The binder covered a mostly helical surface of a TFIIS central domain-containing protein from unclassified Candidatus Nanohaloarchaea. On this surface, two helical stretches and the loop between them presented a patch of isoleucine, valine and methionine side chains, bordered by polar and charged residues. All structures and binding effects described here were inferred by computation, not observed in experiments.

Target sequence: MEDDELEKLREEKRKEIEENQESQEEQQKEMEKQVWGKAKQYMTSDAKDRLSNIKAADKRKALRVAQQIARMGETGRISKIDSSQMKNILRSIENEKQESQSDIKFRR

Starting binder sequence: SFFFFFFNNREELRFELRFAVAILASSGGDSRVIRIARRALESGNKDEYKRAYELAFDALARSQ

Computed backbone of the complex, before any changes:
Amino acid sequence: MEDDELEKLREEKRKEIEENQESQEEQQKEMEKQVWGKAKQYMTSDAKDRLSNIKAADKRKALRVAQQIARMGETGRISKIDSSQMKNILRSIENEKQESQSDIKFRR
Amino acid sequence: SFFFFFFNNREELRFELRFAVAILASSGGDSRVIRIARRALESGNKDEYKRAYELAFDALARSQ
Repeated sequence: MEDDELEKLREEKRKEIEENQESQEEQQKEMEKQVWGKAKQYMTSDAKDRLSNIKAADKRKALRVAQQIARMGETGRISKIDSSQMKNILRSIENEKQESQSDIKFRR
Repeated sequence: SFFFFFFNNREELRFELRFAVAILASSGGDSRVIRIARRALESGNKDEYKRAYELAFDALARSQ
């Protein structure tokens, strides 16, 4: 019966998938650390606290904001984001989310 | 989500422009630049986005 050989192949494939997933998770965690490390250089303490509160509620949103801050700081377009600016940025991102939801008519 | 790159050049430019406007508005920035940027966001015109983005970030750099 080839069932035993098939089961061994499935086990090898499962192990490969698990190892790849672990490697991808480690790479993503390292990327996130780099983004946050760069973004922190361009935020005041109060701005960092405000973004960290959002991170607890919506990690993807917080990371997108941090990525943009890092890009703008690294290209010399900003020097420091304060808490008031961060508040407005986060409000603007909510508005973008609403516009994205209204894109339903493109699907028709 | 998988070929988001092709789909999102306009969305990424919109995000970046909204980001810049939010910073300017909170900083008491140049109201003319803010109006130009808001008009670009309404029109969806890529060249207007590019012009508005350059003006907005130039204004930000001077204020910081």

In the 64-residue starting design, helix 2 laid Phe15, Phe19, Ala22 and Ile23 across the patch, while Tyr53 and Phe57 of helix 4 met the target around Met72 and Arg77. Each variant was made from and compared with the best design so far, called the reference.

## Variant 1

Ser26His, Phe57Leu and Leu60Asp together were computed to be strongly unfavorable. In the reference, Ser26 lay against target Gln85 and Asn88, Phe57 covered target Met72 and Arg77, and Leu60 grazed target Arg77 and Ile78. The variant could not be placed reliably on the target, so its contacts were unknown and no single substitution could be blamed.

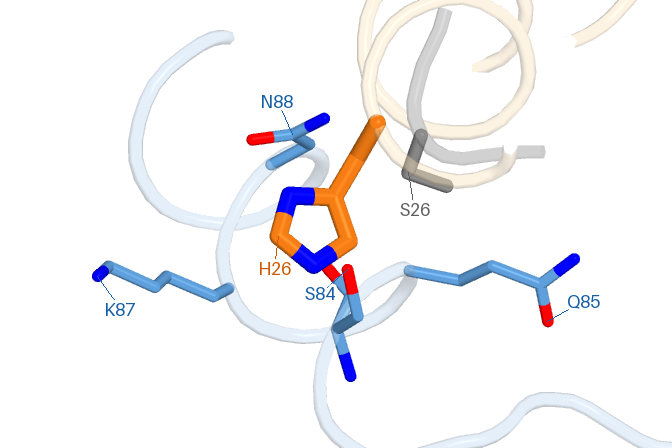
Ser26His with the variant laid onto the reference pose, showing the old side chain in gray, the new one in orange, and target Ser84, Gln85, Lys87 and Asn88 in blue. Dashes in these pictures mark polar contacts in a single prediction; some don't hold up in repeat predictions, and the text doesn't count them.

## Variant 2

With Ser26Ala alone, the design was predicted to bind better and became the reference. Like serine, alanine rested against target Gln85 and Asn88. Since those contacts were unchanged, the gain may have come from alanine's greater helix propensity, or from removing a hydroxyl that had no hydrogen-bond partner on the target.

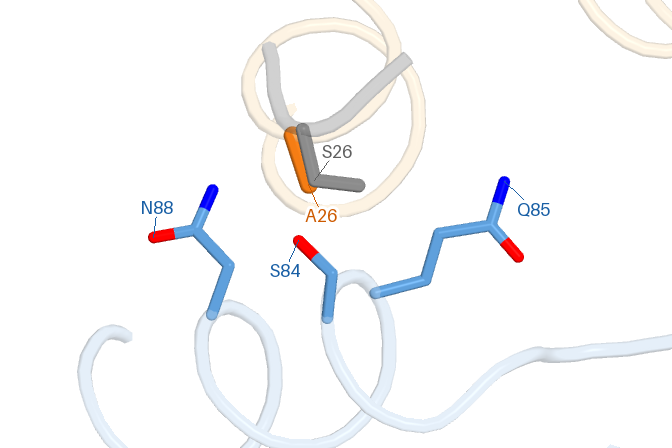
Ser26Ala beside target Ser84, Gln85 and Asn88.

## Variant 3

The combination of Phe4Tyr, Ala25Glu and Glu42Arg was computed to be favorable, and all three were carried forward. In helix 2, Ala25 had scarcely reached target Asn88, whereas the longer, negatively charged glutamate hydrogen-bonded to it and formed a salt bridge with target Arg91. Binder positions 4 and 42, in helices 1 and 3, made no lasting target contact before or after. Glu25 thus offered the most direct explanation, although it was not tested alone.

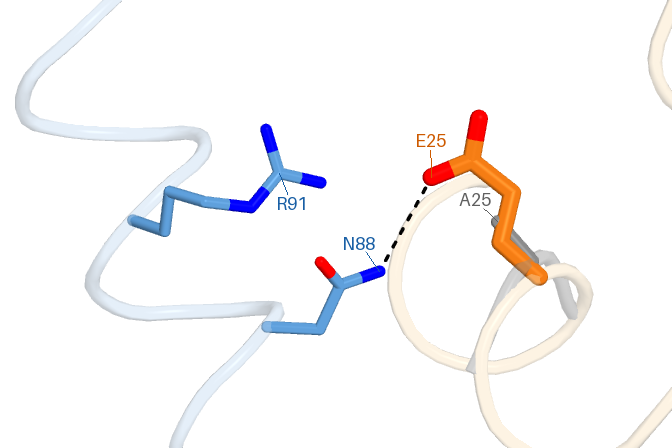
Ala25Glu with target Asn88 and Arg91.

## Variant 4

Glu16Asn gave a design predicted to bind far worse. Glu16, in helix 2, had lain against target Gln68 and paired with the positive charge of target Arg71. The shorter, neutral asparagine hydrogen-bonded to Gln68 but could not keep the salt bridge. The binder shifted, and its Glu12 also lost a salt bridge to target Arg71. The penalty may have reflected this wider rearrangement and asparagine's poor fit in helices, as well as the missing charge.

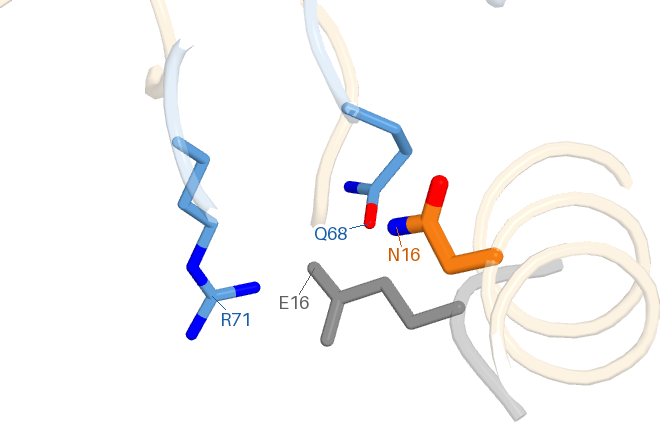
Glu16Asn with target Gln68 and Arg71.

## Variant 5

Ile23Leu was computed to be unfavorable. At this helix 2 position, both isomers nestled against target Ile81, Gln85 and Ile89, so the contacts did not explain the difference.

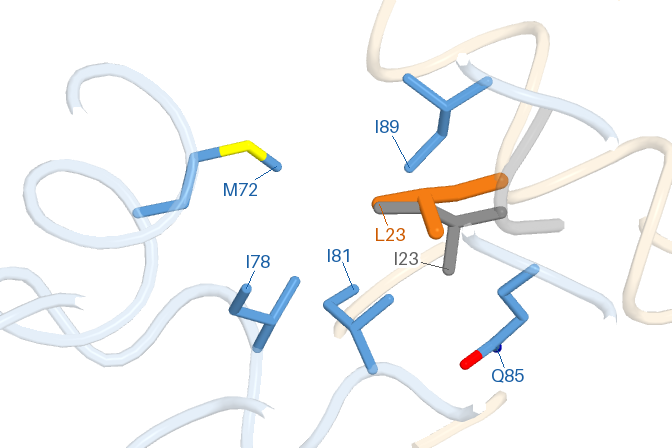
Ile23Leu among target Met72, Ile78, Ile81, Gln85 and Ile89.

## Variant 6

Predicted binding was worse with Ala22Gly. Ala22, in helix 2, had fitted against target Asn88 and Ile89 and made a backbone hydrogen bond to Asn88. Glycine only skimmed this area, and the hydrogen bonds to target Asn88 from binder positions 22 and 25 both disappeared. In this reference, the methyl group apparently helped to seat the helix.

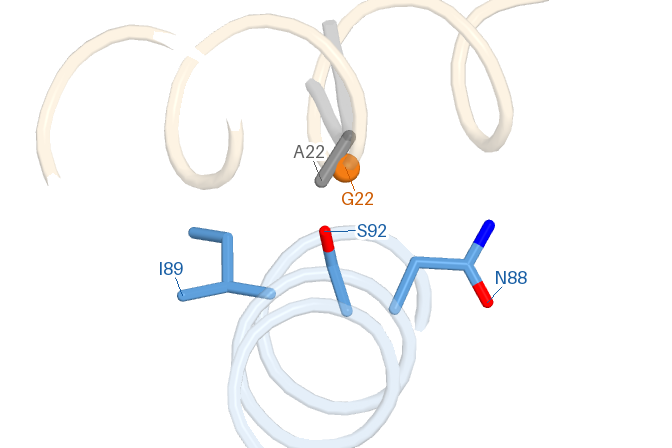
Ala22Gly facing target Asn88, Ile89 and Ser92.

## Variant 7

A variant carrying Arg14Lys, Phe15Met and Leu60Gln was predicted to bind much worse. The ring of Phe15 had lain against target Arg64, Gln68 and Ile93, but methionine kept only a glancing contact with Arg64. Binder positions 14 and 60 lost their marginal contacts, the pose moved, and binder Glu12 and Glu16 parted from target Arg71. Loss of the broad aromatic surface was a plausible cause, though the substitutions were not separated.

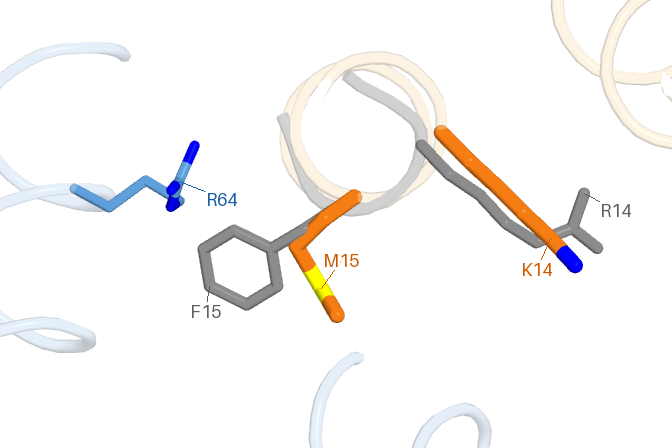
Phe15Met and Arg14Lys with target Arg64, the old binder laid onto the new pose.

## Variant 8

Arg14His, Glu16Ala, Ala22Leu and Ser27Thr, all in helix 2, left predicted binding about the same. Leu22 reached target Ile89 and Ser92 but gave up the hydrogen bond to target Asn88, and Ala16 lost the salt bridge to target Arg71. Binder positions 14 and 27 stayed peripheral. As the binder shifted, its Phe7 met target Arg71 and its Arg18 hydrogen-bonded to target Ser92, possibly offsetting the losses. The Glu16 salt bridge was therefore dispensable in this combination, but the reference was retained.

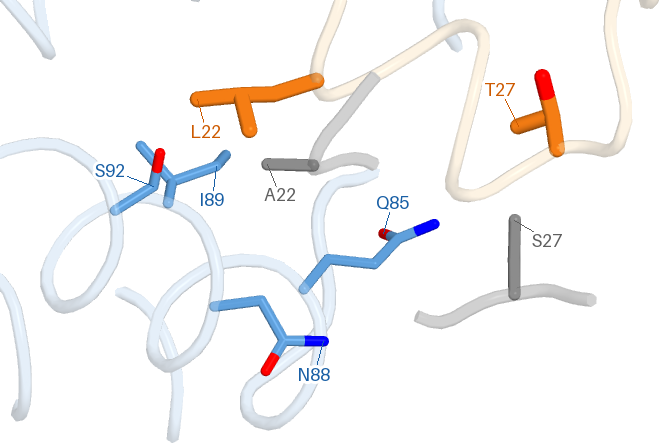
Ala22Leu and Ser27Thr with target Gln85, Asn88, Ile89 and Ser92.

## Variant 9

Together, Glu25His, Ala26Asn, Ser27Tyr and Gln64Leu were computed to be unfavorable. His25 kept neither of glutamate's links to target Asn88 and Arg91. At the binder's C-terminus, Leu64 lay on target Arg77, where glutamine had contacted target Ile78 and hydrogen-bonded to Ser79. In the altered pose, Asn26 gained a hydrogen bond to target Ser92, while Tyr27 only brushed the surface. The lost polar interactions may have outweighed the new ones.

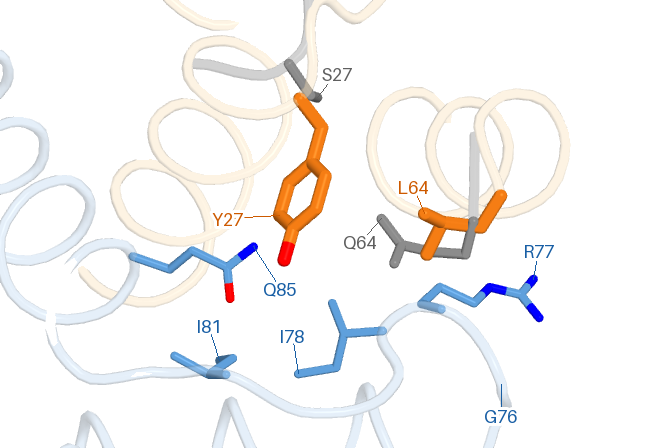
Gln64Leu and Ser27Tyr with target Arg77, Ile78, Ile81 and Gln85, the old binder laid onto the new pose.

## Variant 10

The Leu60Ala variant was predicted to bind worse. From helix 4, leucine had lightly touched target Met72 and Arg77, whereas alanine made no persistent contact. Binder Ile23 also lost its packing against target Ile89, suggesting that bulk at position 60 helped to support the neighboring interface.

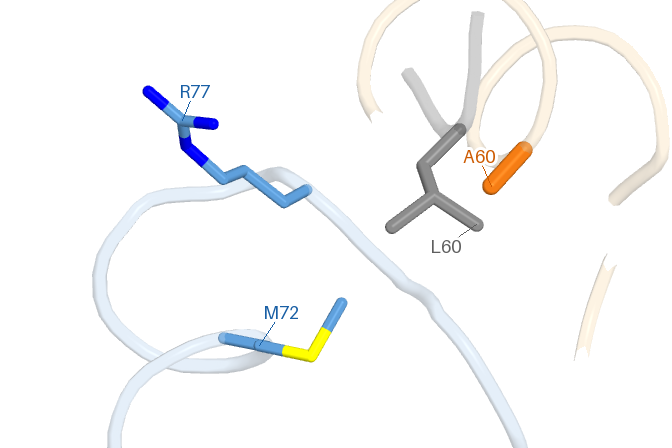
Leu60Ala with target Met72 and Arg77.

## Variant 11

The computed effect of Phe19Thr was unfavorable. Phe19 had occupied the middle of the nonpolar patch, among target Val65, Gln68, Ile69, Met72 and Ile89. Threonine reached only target Gln68 and Ile93, and the binder moved. A small, polar, β-branched side chain probably could not cover the surface that the ring had buried.

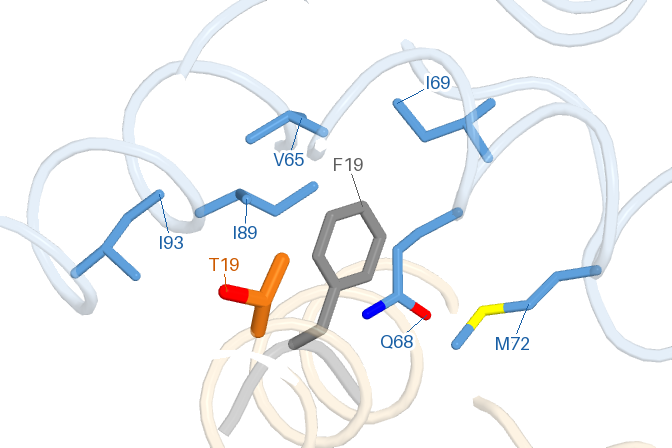
Phe19Thr among target Val65, Gln68, Ile69, Met72, Ile89 and Ile93.

## Variant 12

Ala61Val was computed to be roughly neutral and was not kept. Alanine, late in helix 4, had grazed target Arg77, and valine added only a faint contact with target Gly76. Target Met72 gained packing from binder Ile23 but lost it from binder Phe57, consistent with an exchange of contacts that brought no net benefit.

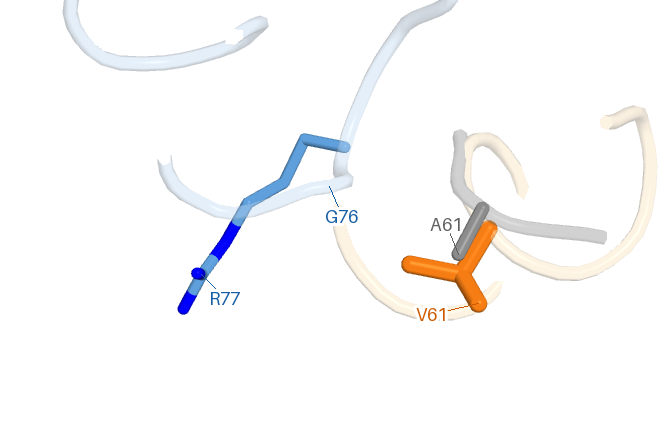
Ala61Val beside target Gly76 and Arg77.

## Variant 13

Combining Phe15Arg, Phe19Met and Ala22Gly made predicted binding far worse. No dependable pose emerged, so new contacts could not be assigned. The original residues had spanned the patch from target Arg64 and Ile93 to Met72 and Ile89, and removing both rings at once probably deprived helix 2 of its main anchors.

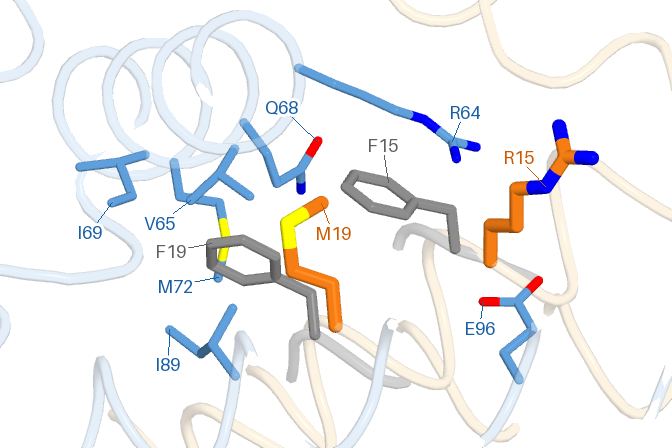
Phe19Met and Phe15Arg with target Arg64, Val65, Gln68, Ile69, Met72 and Ile89, the variant laid onto the reference pose.

## Variant 14

The design with Arg18Lys, Ile23Leu, Leu60Phe and Ala61Gly was predicted to bind better and replaced the reference. Phe60 packed against target Met72 and Arg77, which leucine had hardly reached, and aromatic rings generally pair well with both side chains. Lys18 kept arginine's salt bridge to target Glu96, lost the one to Glu99 and added a backbone hydrogen bond to target Ser92. Leu23 and Gly61 retained their predecessors' contacts, although the pose shifted.

A benefit from bulk at position 60 would agree with the Leu60Ala result, but no substitution could be credited individually. Ile23Leu, unfavorable alone, was either outweighed or better accommodated here.

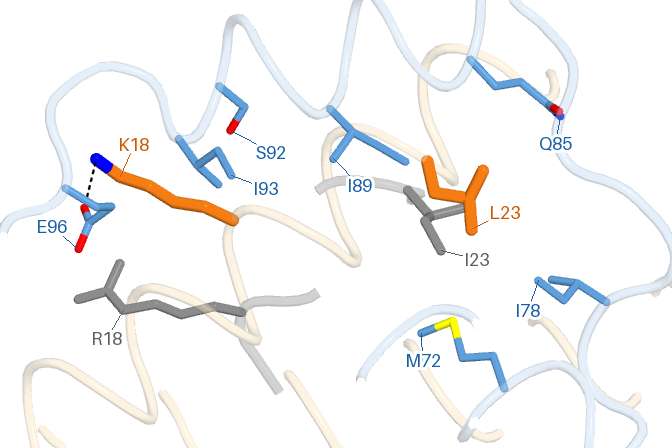
Ile23Leu and Arg18Lys with target Met72, Gln85, Ile89, Ser92 and Glu96.

## Variant 15

Lys50Ile was computed to be highly unfavorable. Neither residue at this helix 4 position made sustained contact with the target, so direct contacts did not account for the result. Elsewhere, binder Leu23 lost its packing against target Ile89, and binder Tyr53 lost a hydrogen bond to target Arg71. An indirect effect on the binder's fold or orientation was possible.

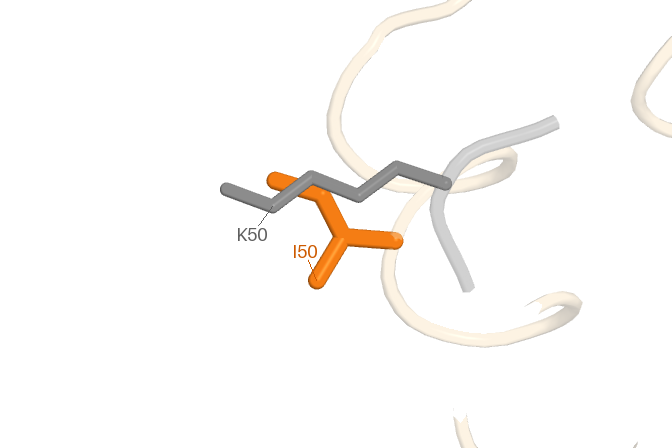
Lys50Ile, with no target residue near enough to be drawn.

## Variant 16

Ala22Gly, made this time in variant 14, was computed to be favorable and was kept. Glycine gave up alanine's packing against target Asn88 and Ile89 but, unlike in variant 6, preserved the backbone hydrogen bond to Asn88. The binder resettled, bringing Phe15 against target Val65 and Gln68 and Glu12 into a salt bridge with target Arg64, while Tyr53 lost hydrogen bonds to target Gln68 and Arg71. The opposite outcomes of the same substitution suggested that the value of the methyl group depended on how the surrounding residues seated the helix.

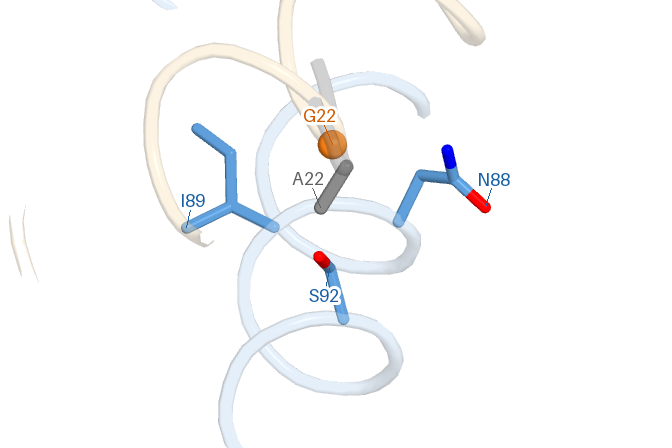
Ala22Gly with target Asn88, Ile89 and Ser92, the old binder laid onto the new pose.

## Final design

Variant 16 was the best design overall, with a confidently modelled interface, and was predicted to bind far better than the starting design. It carried Phe4Tyr, Arg18Lys, Ala22Gly, Ile23Leu, Ala25Glu, Ser26Ala, Glu42Arg, Leu60Phe and Ala61Gly.

Final binder sequence: SFFYFFFNNREELRFELKFAVGLLEASGGDSRVIRIARRALRSGNKDEYKRAYELAFDAFGRSQ

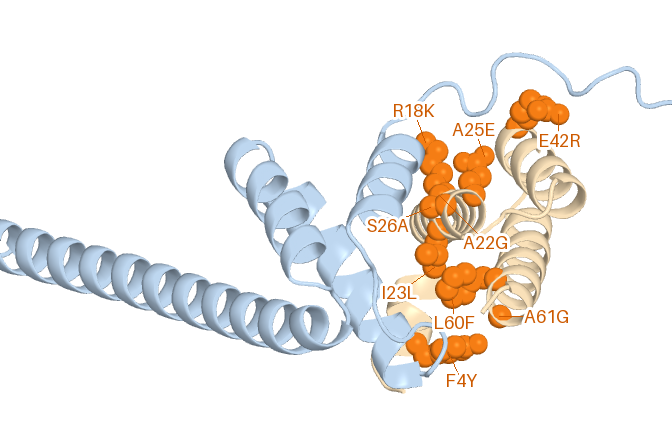
The whole final complex, with the target in pale blue, the binder in pale orange and the side chains that differ from the start as orange spheres.

## What the predictions favored

The predictions favored an aromatic and aliphatic face over the target's nonpolar patch. In the final design, binder Phe15 covered target Arg64, Val65, Gln68 and Ile93, and binder Phe19 covered target Gln68, Ile69, Met72 and Ile89. A branched nonpolar residue at binder position 23 extended this face to target Ile81, with isoleucine preferred in the only direct comparison. From helix 4, binder Tyr53, Phe57 and Phe60 together covered target Met72, Arg77 and Ile78.

Near target Gln85 and Asn88, the best designs had small residues: alanine at binder position 26, and alanine or glycine at 22, depending on context. At the rim they carried complementary polar groups, with binder Glu12 and Glu16 facing target Arg64 and Arg71, Glu25 hydrogen-bonding to target Asn88, and Arg38 pairing with target Glu99.

The predictions argued against replacing the rings at binder positions 15 and 19, although only position 19 was tested alone. They also disfavored asparagine at 16, alanine at 60, and isoleucine in place of Lys50, even though that residue lay outside the interface.